# Substitutions in a nanobody against a Paenibacillus GNAT family protein

The site on this target, a GNAT family protein from Paenibacillus, poses a mixed chemical problem. A strand offers backbone groups for hydrogen bonding, while the helices and loops around it present mostly nonpolar side chains. A binder has to meet both with its own loops. Nothing here is measured: the structures are predicted, and every verdict comes from a model's assessment of the interface.

Target sequence: MFYKDAICGIIGFNSVNWRQKHISIGYWLGQQFQGKGIITQACAALVDHAFQEMNLHRVEISTAVENFKSRAVPERLGFKEEGIARQSAWLYDQFIDHVVYGMLAEEWKARPVK

Starting nanobody (VHH): QVQLVESGGGLVQAGDSLRLSCAASGRTSLIPQVAWFRQAPGKEREFVAAIILVLGTTYYADSVRGRFTISKDNAKNTVNLRMNSLKSEDTAIYYCAATFQILLGLEYRPELYDYWGQGTQVTVSS

Structure prediction before any mutation:
Amino acid sequence: MFYKDAICGIIGFNSVNWRQKHISIGYWLGQQFQGKGIITQACAALVDHAFQEMNLHRVEISTAVENFKSRAVPERLGFKEEGIARQSAWLYDQFIDHVVYGMLAEEWKARPVK
Amino acid sequence: QVQLVESGGGLVQAGDSLRLSCAASGRTSLIPQVAWFRQAPGKEREFVAAIILVLGTTYYADSVRGRFTISKDNAKNTVNLRMNSLKSEDTAIYYCAATFQILLGLEYRPELYDYWGQGTQVTVSS
């Protein structure tokens, strides 16, 4: 069960492919989580880490198509929406669609930071 | 794939300072958050401090705020806990813990940490 799941969040790396130099980030946000600034900051720090410290090429985020709060995170960071992975996740006794967002190392370096 | 080794425990007198170190080996590039927990005899494991390595943000239990400092030592590649003004209530086994997640508002929950050291004893005599 959740501890203080209404105001809490978790974000981290889900998987890494060292040979192909890509990694995915996943997160879970409590229903009443109000820290959109902090979750976006944490996500950006993980993306920076993946490109700068782990020397990877691509970061991927996927989330449920109808979860607009979760979709806003990669959108605020300038990820490209790359498509819908049909019935790629299982939730509440049904398969659901995920939208896939991608970010490339060169795109991240080129984005305005000031 | 990650191993954690604590060091720096020992017997000290009330008012003394002590520095604990947590050395990590293995696939440490996937570890964005480290914490210290402690367990006194007959008590449950209790949160002491956490650091989000990729952000530098730190968190402290109220009982240690102002006395303890968690930090990363980049030269030694360790996470340290400097403990000042030690009290007999600080006597415990201190554990280093790490997770591959950033815990927001959940850093105090031991069940959310994936890797644990074996612990180092700190004893504060009055």

Residues are numbered sequentially along each chain, not by an antibody scheme.

In the starting model, the nanobody's CDR3 runs along the target strand from Gly9 to Ile11. CDR2 rests on the helix carrying Ala42, Ala45 and His49, and CDR1 reaches Phe13, Trp18, His49 and Met54. Each step makes a substitution in the baseline, the best design so far, and is compared with it.

## Step 1: R109L

Arg109, in the nanobody's CDR3, has no consistent contact with the target. Replacing it with leucine is predicted to be tolerated. Leucine finds no partner either, so the loss of charge probably passes unnoticed at the interface. The baseline keeps arginine.

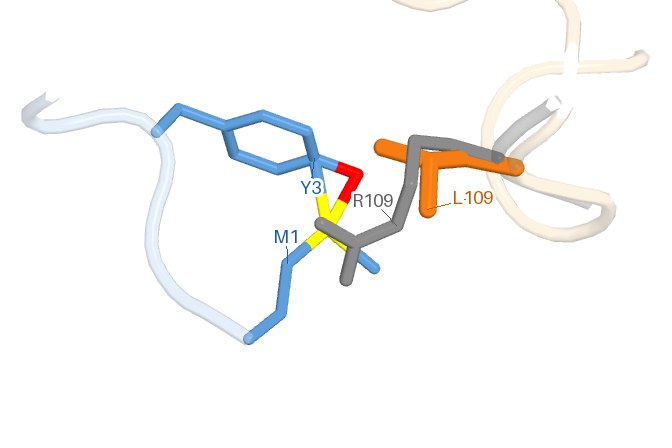
R109L near target Met1 and Tyr3, with the old side chain in gray, the new one in orange and target residues in blue. These views use one predicted model apiece and draw its polar contacts as dashes; the text follows the consensus of the predictions, so the two can differ.

## Step 2: L104F

CDR3's Leu104 forms a main-chain hydrogen bond with target Gly9 and lies against Gly9, Phe33 and Ile39. With phenylalanine here, the design ranks better. The ring keeps those interactions and also reaches Ile38 and Ala42, plausibly covering more of the nonpolar surface between strand and helix. Phe104 enters the baseline.

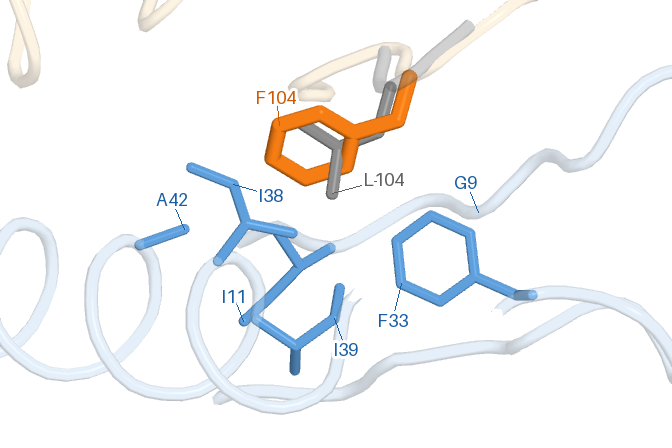
L104F with target Gly9, Ile11, Phe33, Ile38, Ile39 and Ala42.

## Step 3: T57I

Thr57 of CDR2 makes no lasting contact with the target. Isoleucine in its place leaves the ranking about level. It grazes target Ile38, while the nanobody's Leu55 loses a contact with target Gln41. The added nonpolar contact seems too marginal to help, and Thr57 stays.

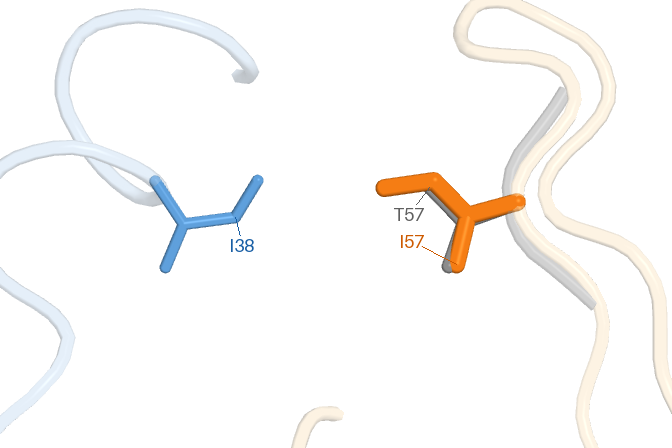
T57I beside target Ile38.

## Step 4: I102F

Ile102 in CDR3 hydrogen-bonds backbone to backbone with target Ile11, and its side chain meets Ile11 and Leu46. Phenylalanine is predicted to be severely damaging. The model cannot place this variant with confidence, so there are no new contacts to interpret. One possibility is that the ring does not fit the space and disturbs the strand pairing. Ile102 is retained.

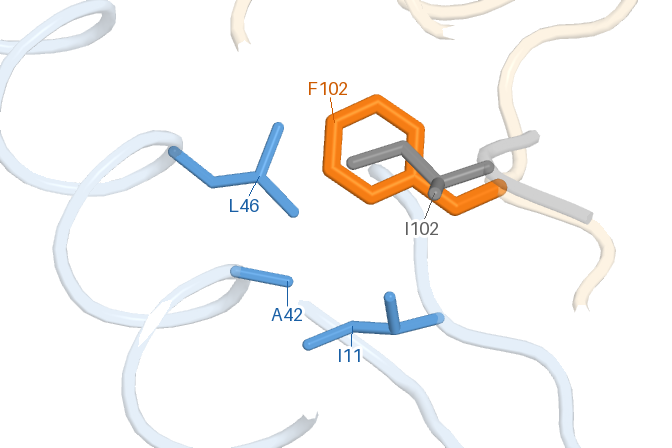
I102F with target Ile11, Ala42 and Leu46.

## Step 5: P32L

Pro32, in CDR1, only brushes Leu46 on the target's helix. The substitution to leucine is predicted to be advantageous. Leu32 settles against both Leu46 and the strand residue Phe13, although the nanobody's Leu55 loses its contact with target Gln41. A longer aliphatic side chain likely fills space that proline's compact ring leaves open. The baseline now carries Leu32 and Phe104.

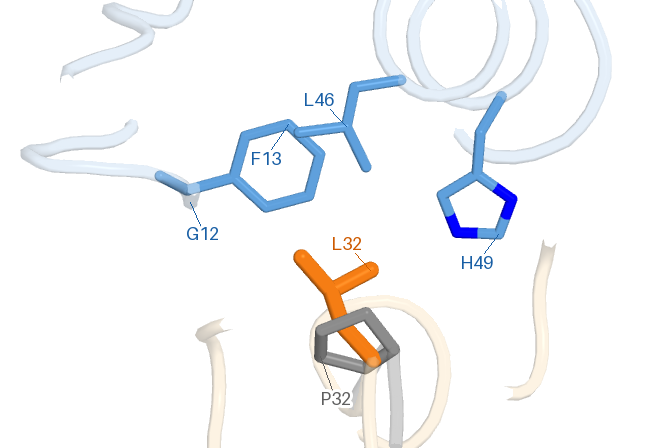
P32L among target Gly12, Phe13, Leu46 and His49.

## Step 6: F104L

The nanobody's Phe104 touches target Gly9, Phe33, Ile38, Ile39 and Ala42, and here it reverts to leucine. The design ranks about the same. Leucine keeps the backbone bond and lies against Gly9 and Ile38, without the other contacts.

This qualifies step 2: the ring's advantage is not evident once Leu32 is present, and the contacts do not explain why. Phe104 remains in the baseline.

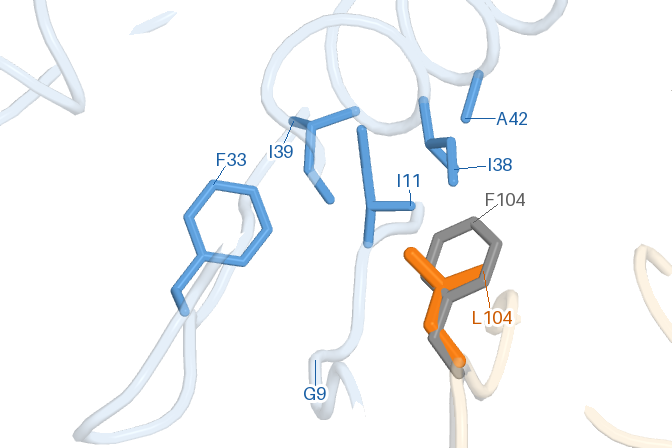
F104L with target Gly9, Ile11, Phe33, Ile38, Ile39 and Ala42.

## Step 7: R109L

In the current baseline, CDR3's Arg109 skims Met1 and Tyr3 at the target's N-terminus. Leucine is again predicted to be tolerated. It holds neither contact, which suggests that they contribute little. The substitution is not kept.

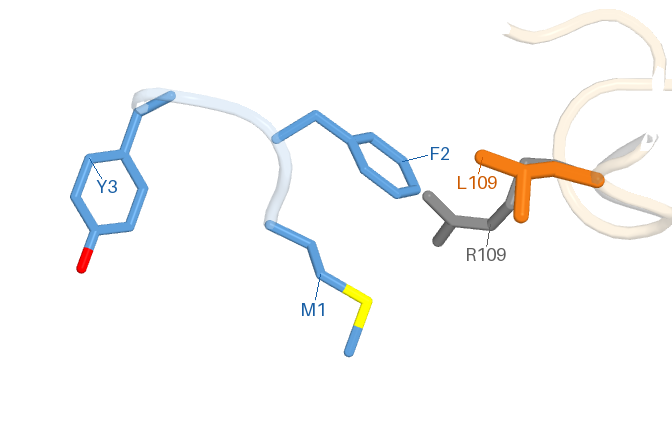
R109L near target Met1, Phe2 and Tyr3.

## Step 8: R27N

Arg27 of CDR1 lies against Trp18 in a target loop. Changing it to asparagine makes no clear difference to the ranking. The shorter side chain loses contact with the target. Arginine can interact favorably with an aromatic ring, but this pairing appears dispensable. Arg27 stays.

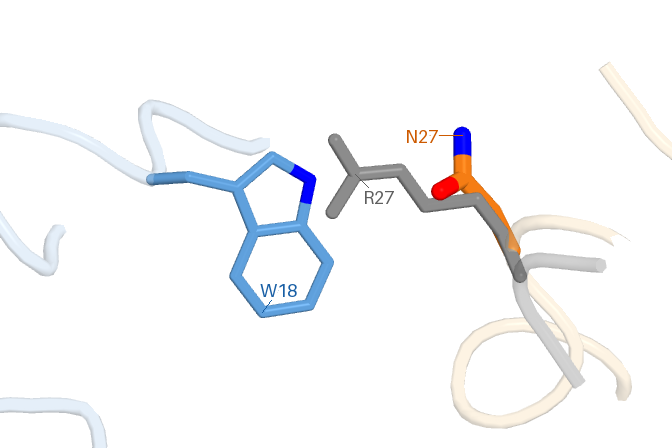
R27N beside target Trp18.

## Step 9: R109Y

The nanobody's Arg109, lightly touching target Met1 and Tyr3, becomes tyrosine. The predicted effect is neutral. The ring grazes target Phe2 instead, apparently exchanging one faint interaction for another, and the baseline is unchanged.

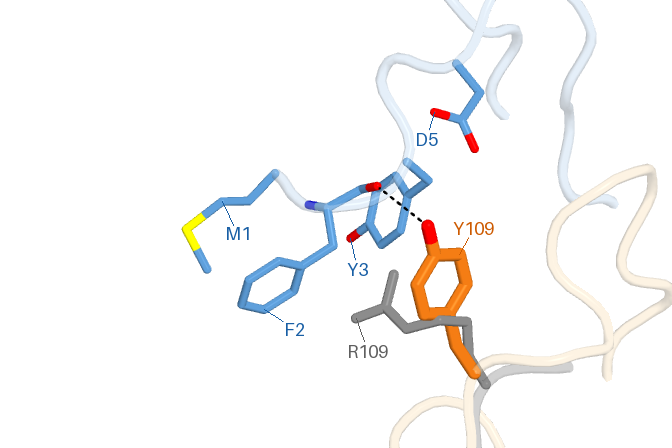
R109Y near target Met1, Phe2, Tyr3 and Asp5.

## Step 10: R109N

Asparagine now replaces the same arginine at the fringe of target Met1 and Tyr3. This variant ranks alongside the baseline and is not adopted. Asn109 has no regular partner on the target. Charged, aliphatic, aromatic and small polar residues all fare alike here, as expected of a peripheral position.

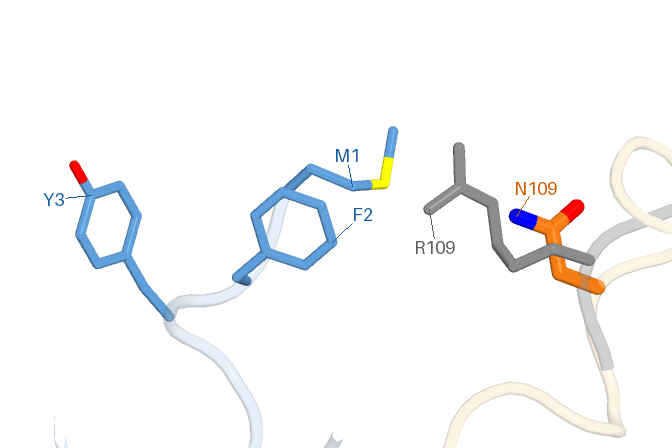
R109N near target Met1, Phe2 and Tyr3.

## Step 11: L32I

CDR1's Leu32 sits against target Phe13 and Leu46. Its isomer isoleucine is predicted to be tolerated. The same contacts persist, suggesting that size and nonpolar character matter more here than where the side chain branches. The baseline keeps leucine.

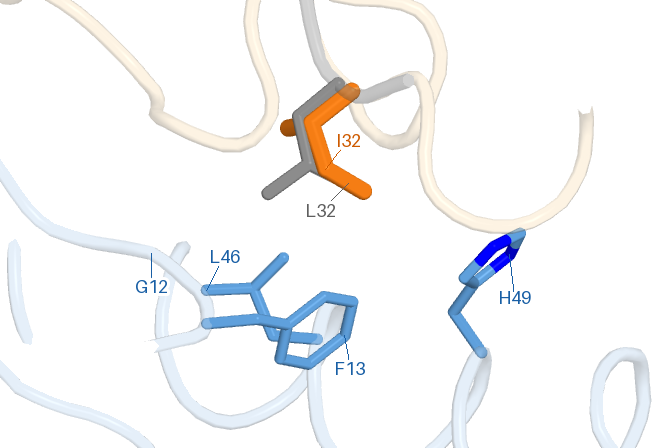
L32I among target Gly12, Phe13, Leu46 and His49.

## Step 12: R27I

The nanobody's Arg27, resting on target Trp18, is exchanged for isoleucine. The ranking hardly moves. Ile27 makes only glancing contact with the ring. As with asparagine, weakening this interaction seems to cost little, and arginine stays in place.

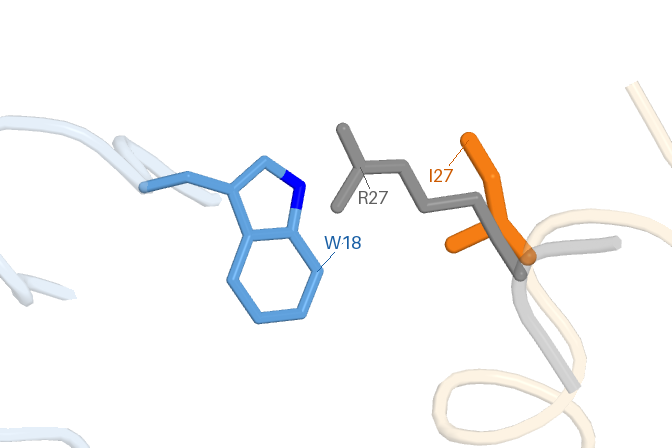
R27I beside target Trp18.

## Step 13: F100W

Phe100 in CDR3 engages the target through a main-chain hydrogen bond with Phe13. Tryptophan is predicted to be tolerated here. The bond survives and the larger ring adds no contact, which probably explains the lack of change. Phe100 is kept.

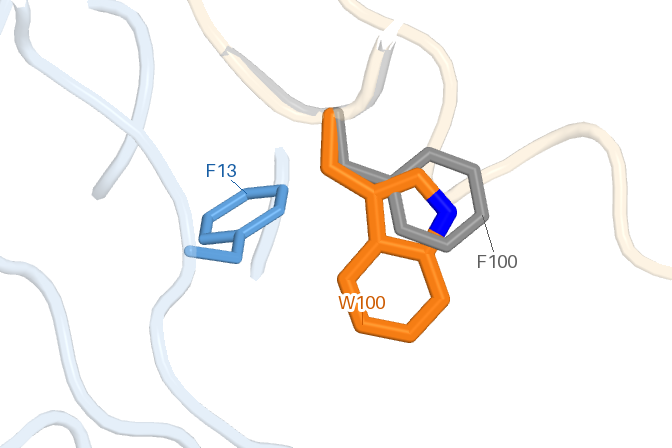
F100W beside target Phe13.

## Step 14: F100S

The same Phe100, bonded through its backbone to target Phe13, is cut down to serine. The design ranks no better and no worse, so the baseline stands. Serine keeps the hydrogen bond too. With large and small side chains equally accepted, the position appears to contribute through its main chain.

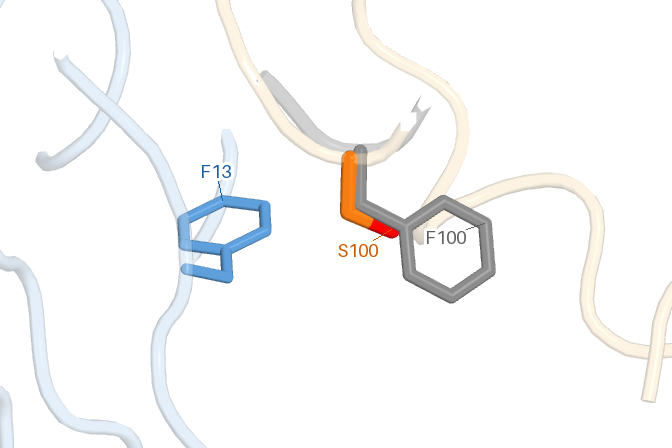
F100S beside target Phe13.

## Step 15: L112V

Leu112 of CDR3 just reaches target Met1. Shortening it to valine is predicted to be neutral. Val112 rests against target Tyr3, while the nanobody's Phe104 loses its contact with target Ala42. These shifts may offset each other or may simply be minor. Leu112 remains.

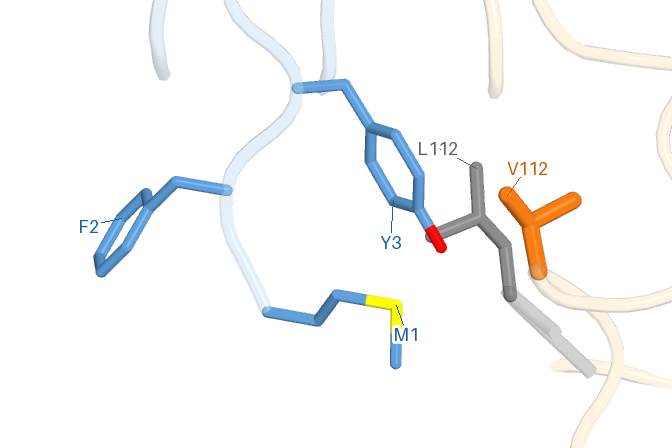
L112V near target Met1, Phe2 and Tyr3.

## Step 16: F104T

Threonine replaces the nanobody's Phe104, which bonds to target Gly9 and covers Phe33, Ile38, Ile39 and Ala42. The design ranks far worse. Thr104 forms main-chain hydrogen bonds with target Cys8 and Gly9, and its hydroxyl also bonds to the Gly9 backbone, but the nonpolar packing disappears. Elsewhere in CDR3, Leu106 loses target Cys8 and Ile10, while Leu112 gains Ile7.

The extra hydrogen bonds apparently cannot make up for the lost packing. Since both leucine and phenylalanine serve here, the likely requirement is a sizeable hydrophobic side chain. The baseline keeps Phe104.

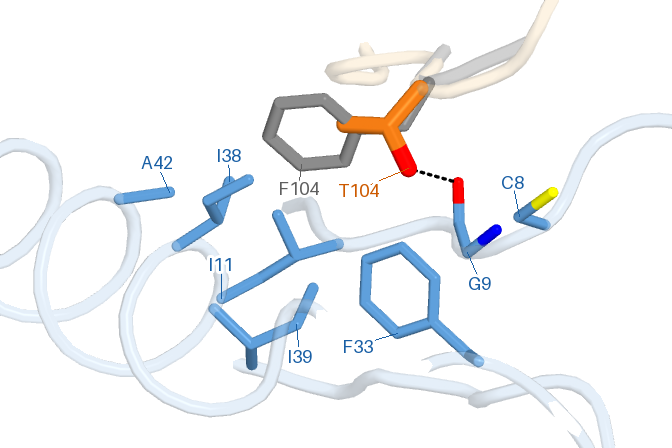
F104T with target Cys8, Gly9, Ile11, Phe33, Ile38, Ile39 and Ala42.

## Step 17: Y108W

CDR3's Tyr108 leans on target Tyr3. Tryptophan is predicted to be tolerated. It makes no sustained contact with the target, another sign that interactions with the N-terminal segment carry little weight. Tyr108 stays.

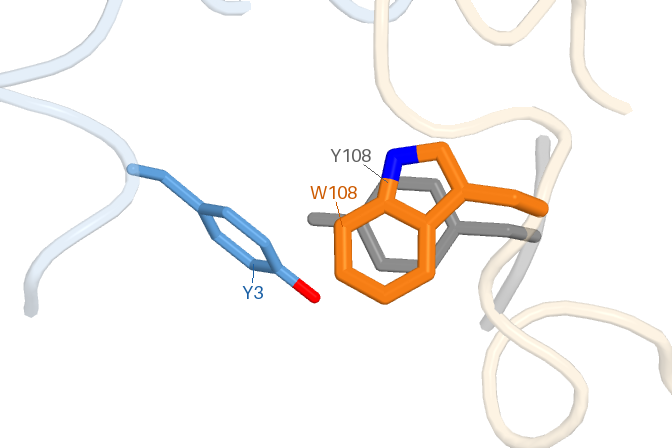
Y108W beside target Tyr3.

## Step 18: L32F

The nanobody's Leu32, against target Phe13 and Leu46, becomes phenylalanine. This substitution is predicted to be damaging. The ring keeps both partners and adds His49, but the surrounding interface shifts. The nanobody's Leu30 loses target Trp18 and its Val54 loses His49, while Leu55 gains Gln41 and Phe104 gains Ile11.

The ring may be too bulky for a space that suits leucine and isoleucine, displacing its neighbors even as it touches more of the target. Leu32 is retained.

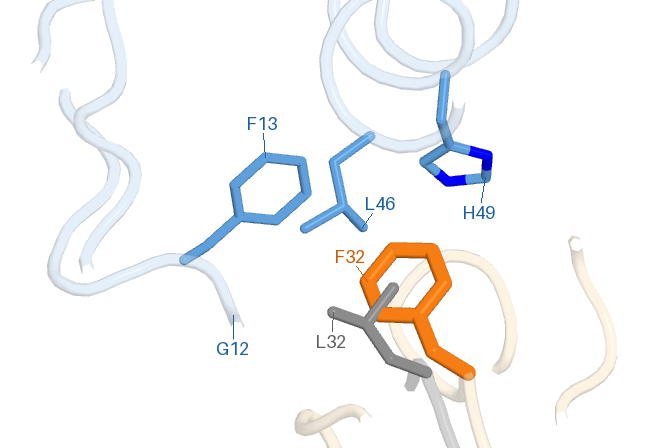
L32F among target Gly12, Phe13, Leu46 and His49.

## The final design

The best design is the baseline established at step 5, carrying L104F and P32L. It ranks far better than the starting nanobody, and its interface is predicted with confidence.

Final sequence: QVQLVESGGGLVQAGDSLRLSCAASGRTSLILQVAWFRQAPGKEREFVAAIILVLGTTYYADSVRGRFTISKDNAKNTVNLRMNSLKSEDTAIYYCAATFQILFGLEYRPELYDYWGQGTQVTVSS

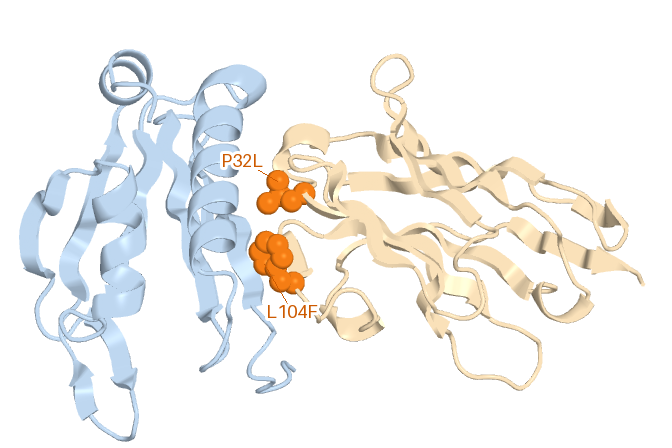
The final complex, with the target in pale blue, the nanobody in pale orange and the side chains that differ from the start as orange spheres.

## What this target wants from a binder

The predictions favor a CDR3 that pairs with the target strand while covering the nonpolar surface beside it. Nanobody positions 100, 102 and 104 make backbone hydrogen bonds with target Phe13, Ile11 and Gly9, respectively. Position 100 accepts very different side chains. Position 102 favors isoleucine over phenylalanine, the only alternative tried. Position 104 needs hydrophobic bulk toward target Ile38 and Ile39, with phenylalanine ahead of leucine in one background and level with it in another. In CDR1, position 32 favors a medium aliphatic side chain, leucine or isoleucine, against target Phe13 and Leu46.

The nanobody's Ser29, Leu30, Val54, Leu55, Gln101, Leu103 and Leu106 also line the modelled interface, but their preferences are untested. The substitutions tried at positions 27, 57, 108, 109 and 112 change little.

The predictions argue against phenylalanine at 32 or 102 and against a small polar residue such as threonine at 104. They favor nonpolar side chains sized to the available space, and an added contact or hydrogen bond is no guarantee of a better ranking.